The target was a DUF2267 domain-containing protein from Streptomyces.

Target sequence: MRLDEFLTLVRDRGEYHSEDEAEQVSRAVLWVVASRVGPEEATALASDLPAPLAEALRLERGRPESFGRDEFLQRVAQQTGARPRTAEWDAGAVLSTLTEAVPGERVDRLLTHLPTDCADLFGRTAGR

Starting nanobody, numbered sequentially along the chain: EVQLVESGGGLVQAGGSLRLSCVASGIDISGSIMAWYRQPPGNERDWVATINFRGTNYADSVKGRFTVSRDNAKNTLYLQMNSLEPEDTATYYCWDPIRFIWGQGTLVTVSS

The two are predicted to dock like this:
């Protein structure tokens, strides 16, 4: 998926005012994903995405951190400056677009490295 | 290249106030998401505040005492710190969460 196509979908789903806002939110959410899944999975995901989005996943981070859905959304809120409820909306807009942008096998691998209750943010049933 | 340079730190008595500045160069921070973090001595960096294209968000420990703002004409992010407590003693960092760039930090020491 091209960057402009990805950002158009994120903008529409998140109801942002511009593609610049959608890009900022997308990079923030992907940053938090990378911290949870660790550098190996983040690098693999980055290879499926256009360069500005891939950059957020490839930055040096240290070890994968172990945290649940509530902490995931809190970190999204901290990165975006949003309240927790808005962070769920932001994460959903980005992650549901991600499922259309990358191969289904990639999404399946991500879900095995995320808390099981995060599947709904991708538009998927929990349990993988 | 993009640089973030903090200033305004120093020694202040409990109950006092300080205003920190973060001057950005190489980029325009108008409308961008920008943040403040702090690192107490011997501890990890803690999130303090974020300003985005619509508003601001604060850590519970600083709500009502700290205010983040920016001056677009000066390309500068501010942190106004009021009612300072000894627990606010830390090195304060400006953070660009979009470009993943830290400033060098400015030390704030709050004494009893």
């Amino acid at each position: 998926m091209r960057l402009d196509e990805f950002l158009t979908l994120v903008r529409d789903r998140g109801e942002y005012h511009s593609e610049d806002e959608a890009e900022q939110v997308s990079r923030a959410v992907l940053w938090v994903v990378a911290s949870r899944v660790g550098p190996e999975e983040a690098t693999a995901l980055a290879s499926d995405l256009p360069a500005p989005l891939a950059e957020a996943l490839r930055l040096e981070r240290g070890r994968p951190e172990s945290f649940g859905r509530d902490e995931f959304l809190q970190r999204v809120a901290q990165q975006t400056g949003a309240r927790p409820r808005t962070a769920e909306w932001d994460a959903g807009a980005v992650l549901s677009t991600l499922t259309e942008a990358v191969p289904g096998e990639r999404v399946d691998r991500l879900l095995t490295h995320l808390p099981t209750d995060c599947a709904d943010l991708f538009g998927r049933t929990a349990g993988r | 290249e993009v640089q973030l340079v903090e200033s305004g730190g120093g020694l202040v008595q409990a109950g006092g106030s300080l205003r920190l500045s973060c001057v950005a160069s190489g980029i325009d921070i108008s409308g961008s998401i920008m943040a403040w973090y702090r690192q107490p001595p011997g501890n990890e960096r803690d999130w303090v505040a974020t300003i985005n294209f619509r508003g601001t968000n604060y850590a519970d420990s600083v709500k009502g005492r700290f205010t983040v703002s920016r001056d677009n004409a000066k390309n500068t992010l501010y942190l106004q710190m009021n009612s300072l407590e000894p627990e606010d003693t830390a090195t304060y960092y400006c953070w660009d969460p979009i470009r993943f760039i830290w400033g060098q930090g400015t030390l704030v020491t709050v004494s009893s």

All structures and outcomes below reflect how a structure prediction model saw the interface, and none was measured in a laboratory.

The first mutant, S32K/F100Q, ranked better than the starting nanobody and became the working design. In CDR1, S32 had only grazed target Q24, whereas the longer, positively charged lysine formed a salt bridge with target D20. In CDR3, glutamine kept the phenylalanine's contacts with target W31 and L59 but lost A56. The salt bridge was the likelier benefit, although the replacements were not tested separately.

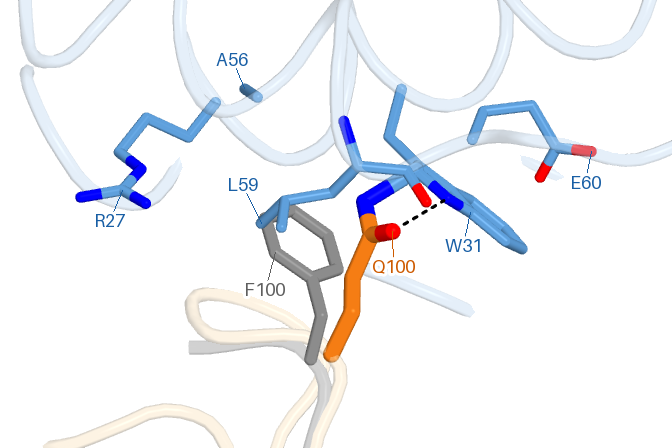
F100Q beside target R27, W31, A56, L59 and E60, with the old side chain gray, the new one orange and target residues blue. In every panel, a dashed line is a polar contact in that particular model; a bond that most other predictions lack is treated as absent in the text.

F53R/I98H scored far below the working design. F53 in CDR2 had rested against target E21 and V25, while I98 in CDR3 lay against target Q24 and R27, its backbone hydrogen-bonded to R27. The mutant could not be placed reliably, perhaps because both hydrophobic side chains had become polar.

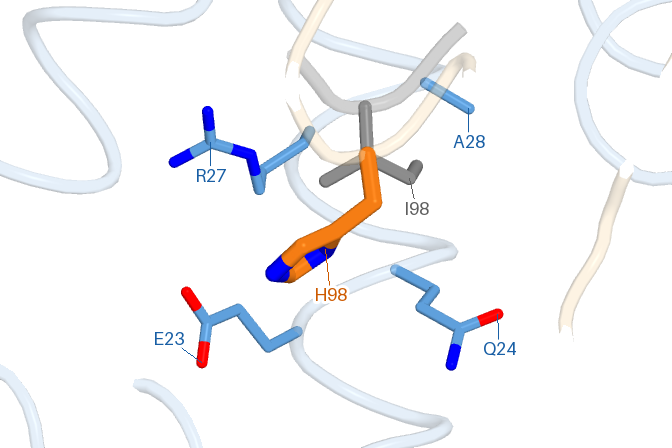
I98H with target E23, Q24, R27 and A28.

P97V was expected to be a stronger binder and was carried forward. Proline in CDR3 had hardly reached target Q79, but valine settled against it. Binder W95 also gained a hydrogen bond to Q79, and binder F53 a contact with target Q24. Removing the proline ring may have let the loop fit the surface more closely.

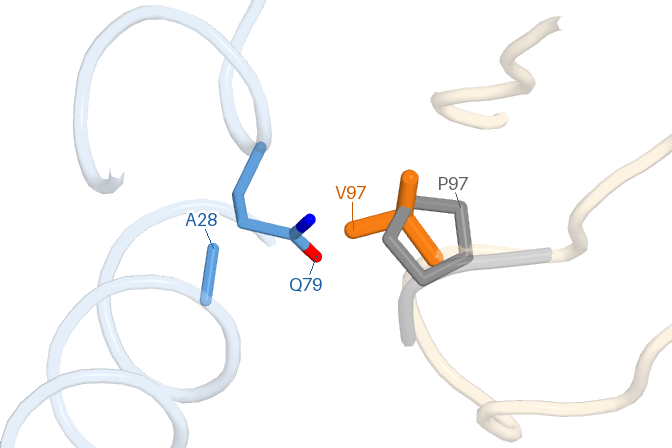
P97V with target A28 and Q79.

I33L/Q100F ranked better and became the working design, retaining K32 and V97. Leucine in CDR1 preserved the isoleucine's backbone hydrogen bond to target Q24 and its packing against Q24 and T80. The restored F100 gave up the glutamine's hydrogen bond to target W31 but still lay against W31 and L59, a hydrophobic pair suited to an aromatic ring. Elsewhere, binder W47 and N52 gained hydrogen bonds to the backbone of target Q78 and G81, respectively, and binder R54 gained one to target H17. Neither replacement could be credited alone.

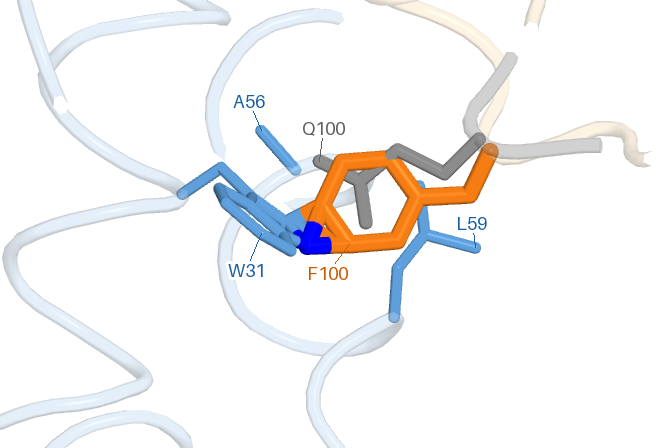
Q100F with target W31, A56 and L59.

W95L/I98R ranked far worse. No dependable binding mode emerged once CDR3 lost W95, by then only lightly touching target Q79, and I98, which had lain against target Q24 and R27. An arginine beside R27 could have been repelled, and the tryptophan may have supported the loop.

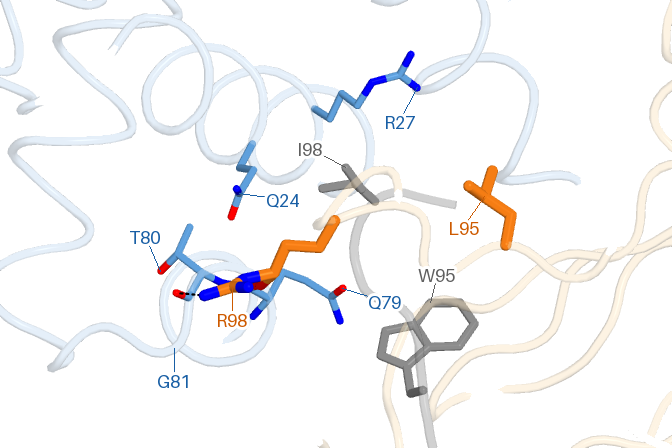
W95L and I98R with target Q24, R27, Q79, T80 and G81.

L33Q/F100A was expected to be a much weaker binder. It put a polar amide where leucine had met target Q24 and T80, and left only a methyl group where the ring had covered target W31 and L59. The model found no convincing placement, plausibly because hydrophobic packing was reduced at both sites.

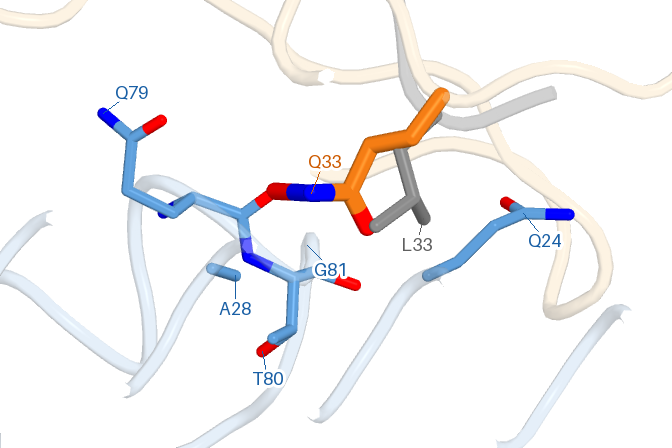
L33Q with target Q24, A28, Q79, T80 and G81.

T50V/F100N scored far below the working design, and the nanobody bound differently. T50 in CDR2 had hydrogen-bonded to the backbone of target Q78 and touched G81. Valine, similar in shape but lacking the hydroxyl, made no consistent contact. Position 100, now asparagine, left target W31 and L59 for R27. Either loss might have caused the shift.

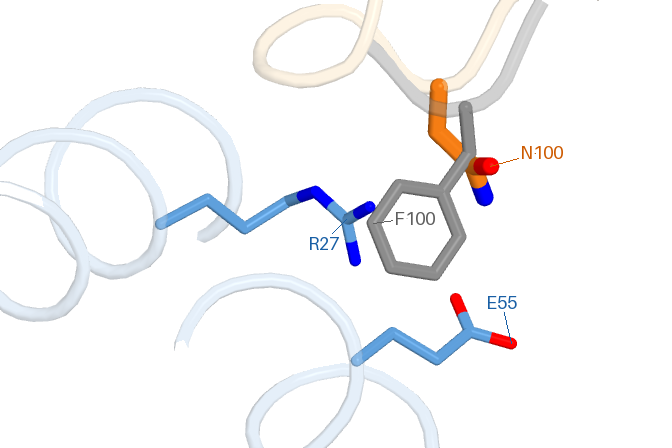
F100N with target R27 and E55, the two designs superimposed.

F53Y, on its own, ranked far worse. Phenylalanine had fitted against target E21, Q24 and V25, and with tyrosine the complex became uncertain. Since only a hydroxyl was added, the site probably lacked room or a hydrogen-bonding partner for it.

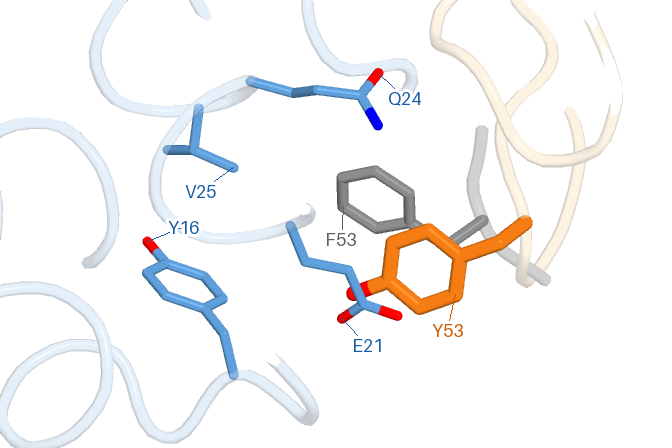
F53Y with target Y16, E21, Q24 and V25, the two designs superimposed.

For F53R/F100P, much weaker binding was expected. The aromatic rings that had met target E21, Q24 and V25 on one side and W31 and L59 on the other were both gone, and no reliable complex was predicted. Any attraction between arginine and E21 apparently failed to compensate, and proline may also have distorted CDR3.

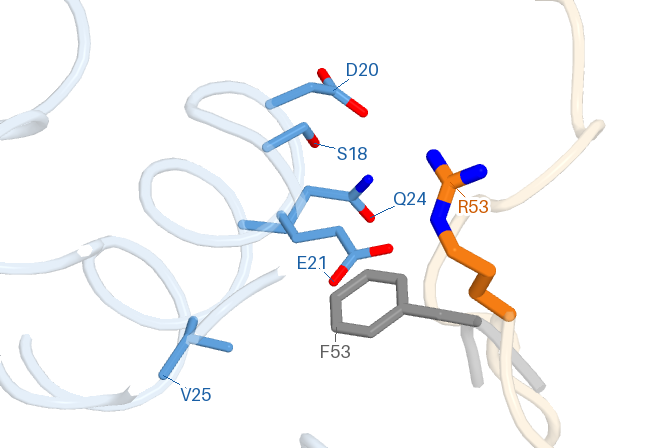
F53R with target S18, D20, E21, Q24 and V25, the two designs superimposed.

The single replacement N52D scored far below the working design. In CDR2, asparagine had hydrogen-bonded to the backbone of target T80 and G81, where a helix gives way to a loop. The nanobody moved, leaving the aspartate against target W31. A carboxylate cannot donate hydrogen bonds as an amide does, and would probably have been repelled by backbone carbonyls at the original site.

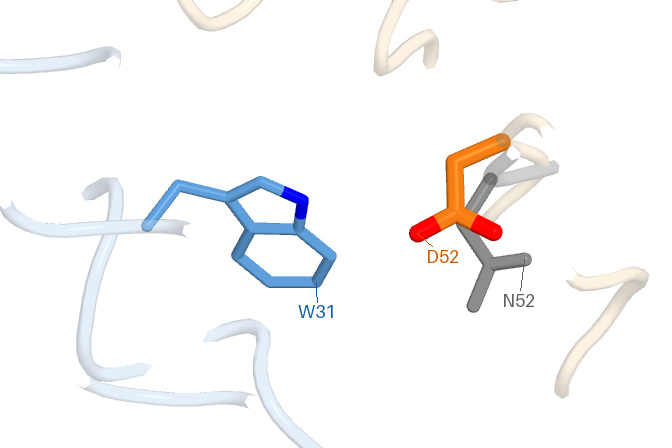
N52D with target W31, the two designs superimposed.

L33E/F53Y ranked far worse and adopted another orientation. Position 33 left target Q24 and T80, with the glutamate touching and hydrogen-bonding to W31 and its backbone bonding to Q79. Position 53 left target E21, Q24 and V25, with the tyrosine hydrogen-bonding to E71 and lying against Q74, R75 and Q78. These contacts did not make up for the original fit. Because F53Y had been damaging alone, the glutamate's share was unclear.

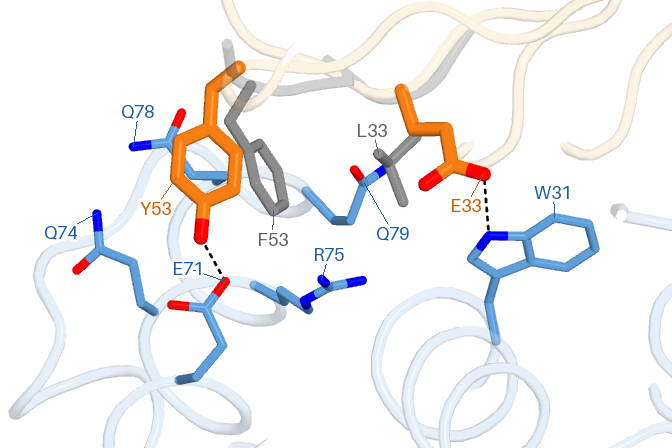
L33E and F53Y with target W31, E71, Q74, R75, Q78 and Q79, the two designs superimposed.

T50H was expected to bind much more weakly. The threonine's hydrogen bond to the backbone of target Q78 and its contact with G81 gave way to an ill-defined complex. Histidine can form hydrogen bonds, but its ring was probably too bulky so near the target's main chain.

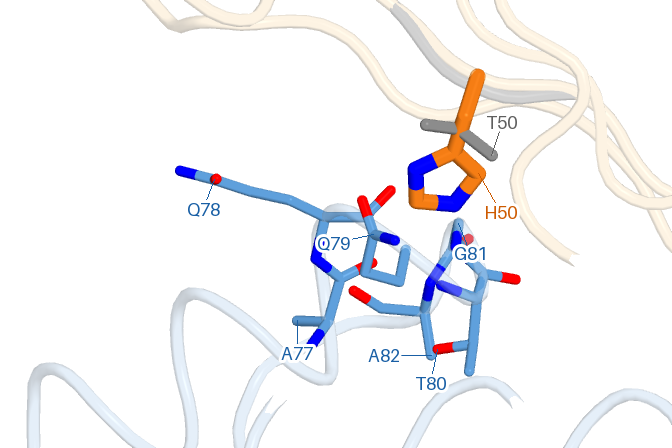
T50H with target A77, Q78, Q79, T80, G81 and A82, the two designs superimposed.

L33Y/F100W fell far below the working design. Larger rings replaced the leucine against target Q24 and T80 and the phenylalanine against target W31 and L59, and the model could not settle on an arrangement. Crowding at one or both sites was a plausible cause.

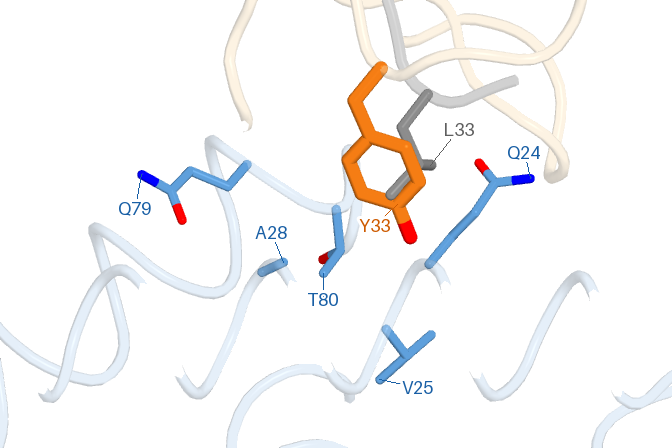
L33Y with target Q24, V25, A28, Q79 and T80.

F53I/I98T also ranked far worse, with no trustworthy placement. Isoleucine kept position 53 hydrophobic but lacked the flat ring that had spanned target E21, Q24 and V25. Threonine offered less nonpolar surface to target Q24 and R27 than I98 had. Either change could have loosened the hold on this helix.

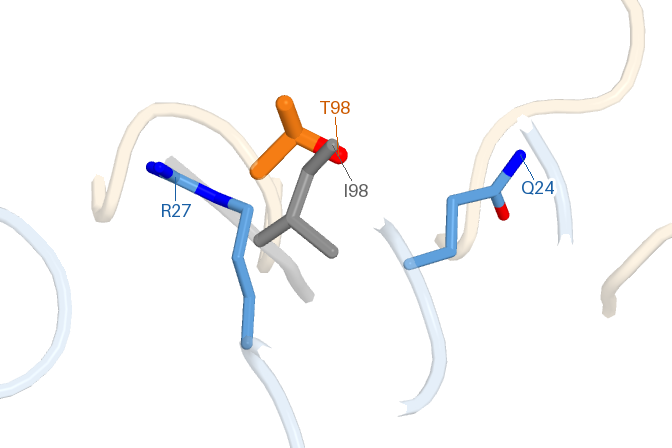
I98T with target Q24 and R27.

With K32N/L33I, a much weaker binder was expected. Asparagine lost the salt bridge to target D20 and merely brushed Q24, while isoleucine reproduced the leucine's contacts with target Q24 and T80. Binder W47 lost its hydrogen bond to the backbone of target Q78, and binder F53 and R54 lost their packing against target V25 and H17, respectively. The missing charge seemed the likelier cause, though the change in branching at position 33 may have contributed.

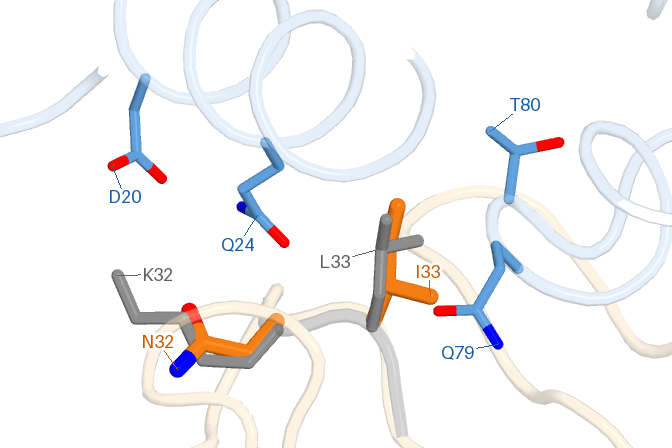
K32N and L33I with target D20, Q24, Q79 and T80.

L33S scored far below the working design. Serine kept the backbone hydrogen bond to target Q24 and added one from its side chain, but lost the leucine's packing against Q24 and T80. Binder N52 lost its bond to the backbone of target G81, and binder R54 left target H17 for a salt bridge with target D90. This suggested that a well-fitting nonpolar side chain mattered more here than an extra polar contact.

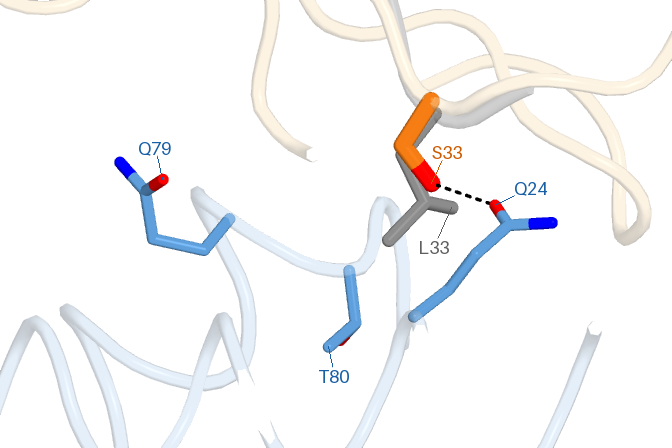
L33S with target Q24, Q79 and T80.

I98E ranked worse. The backbone hydrogen bond to target R27 survived, but the isoleucine's packing against Q24 and R27 disappeared, and glutamate formed no salt bridge in return. The position appeared to use the nonpolar parts of these target side chains more than the arginine's charge.

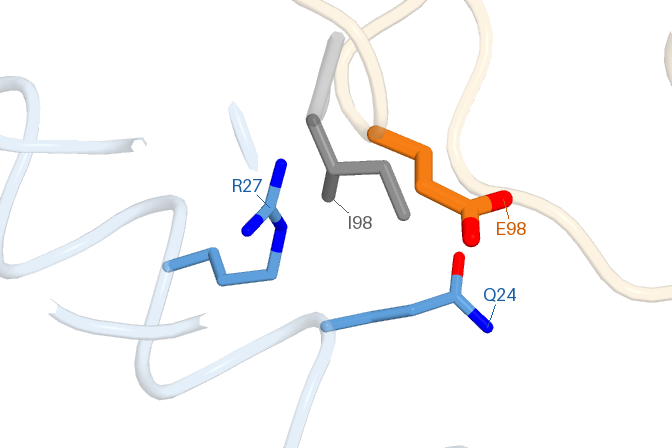
I98E with target Q24 and R27.

The best design overall was the one reached with I33L/Q100F. It differed from the starting nanobody by S32K/I33L/P97V, ranked far better than it, and had a confidently predicted interface.

Final sequence: EVQLVESGGGLVQAGGSLRLSCVASGIDISGKLMAWYRQPPGNERDWVATINFRGTNYADSVKGRFTVSRDNAKNTLYLQMNSLEPEDTATYYCWDVIRFIWGQGTLVTVSS

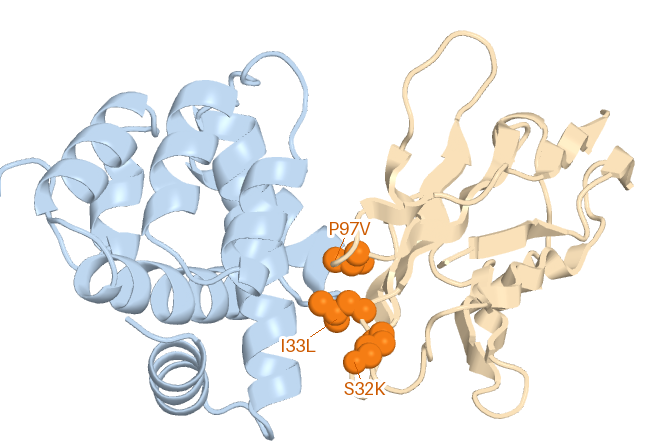
The final complex, with the target pale blue, the binder pale orange and side chains that differ from the start as orange spheres.

The predictions favored a binder that laid closely fitting hydrophobic side chains along the target helix bearing Q24. These were leucine at binder position 33, against target Q24 and T80; phenylalanine at 53, against E21, Q24 and V25; and isoleucine at 98, against Q24 and R27. Valine was preferred to proline at 97, beside target Q79. Phenylalanine at 100 covered target W31 and L59, although glutamine was tolerated there.

Polar contacts completed the interface. Binder K32 paired with target D20, and binder R54 met target H17 and E21. The target backbone from Q78 to A82 was held by binder W47, T50, N52 and N57, with a small hydroxyl side chain favored at 50 and a neutral amide at 52. The clearest replacements to avoid, each unfavorable alone, were L33S, T50H, N52D, F53Y and, less severely, I98E. Paired replacements also argued, less directly, against removing the charge at 32 or enlarging the side chains at 33 and 100.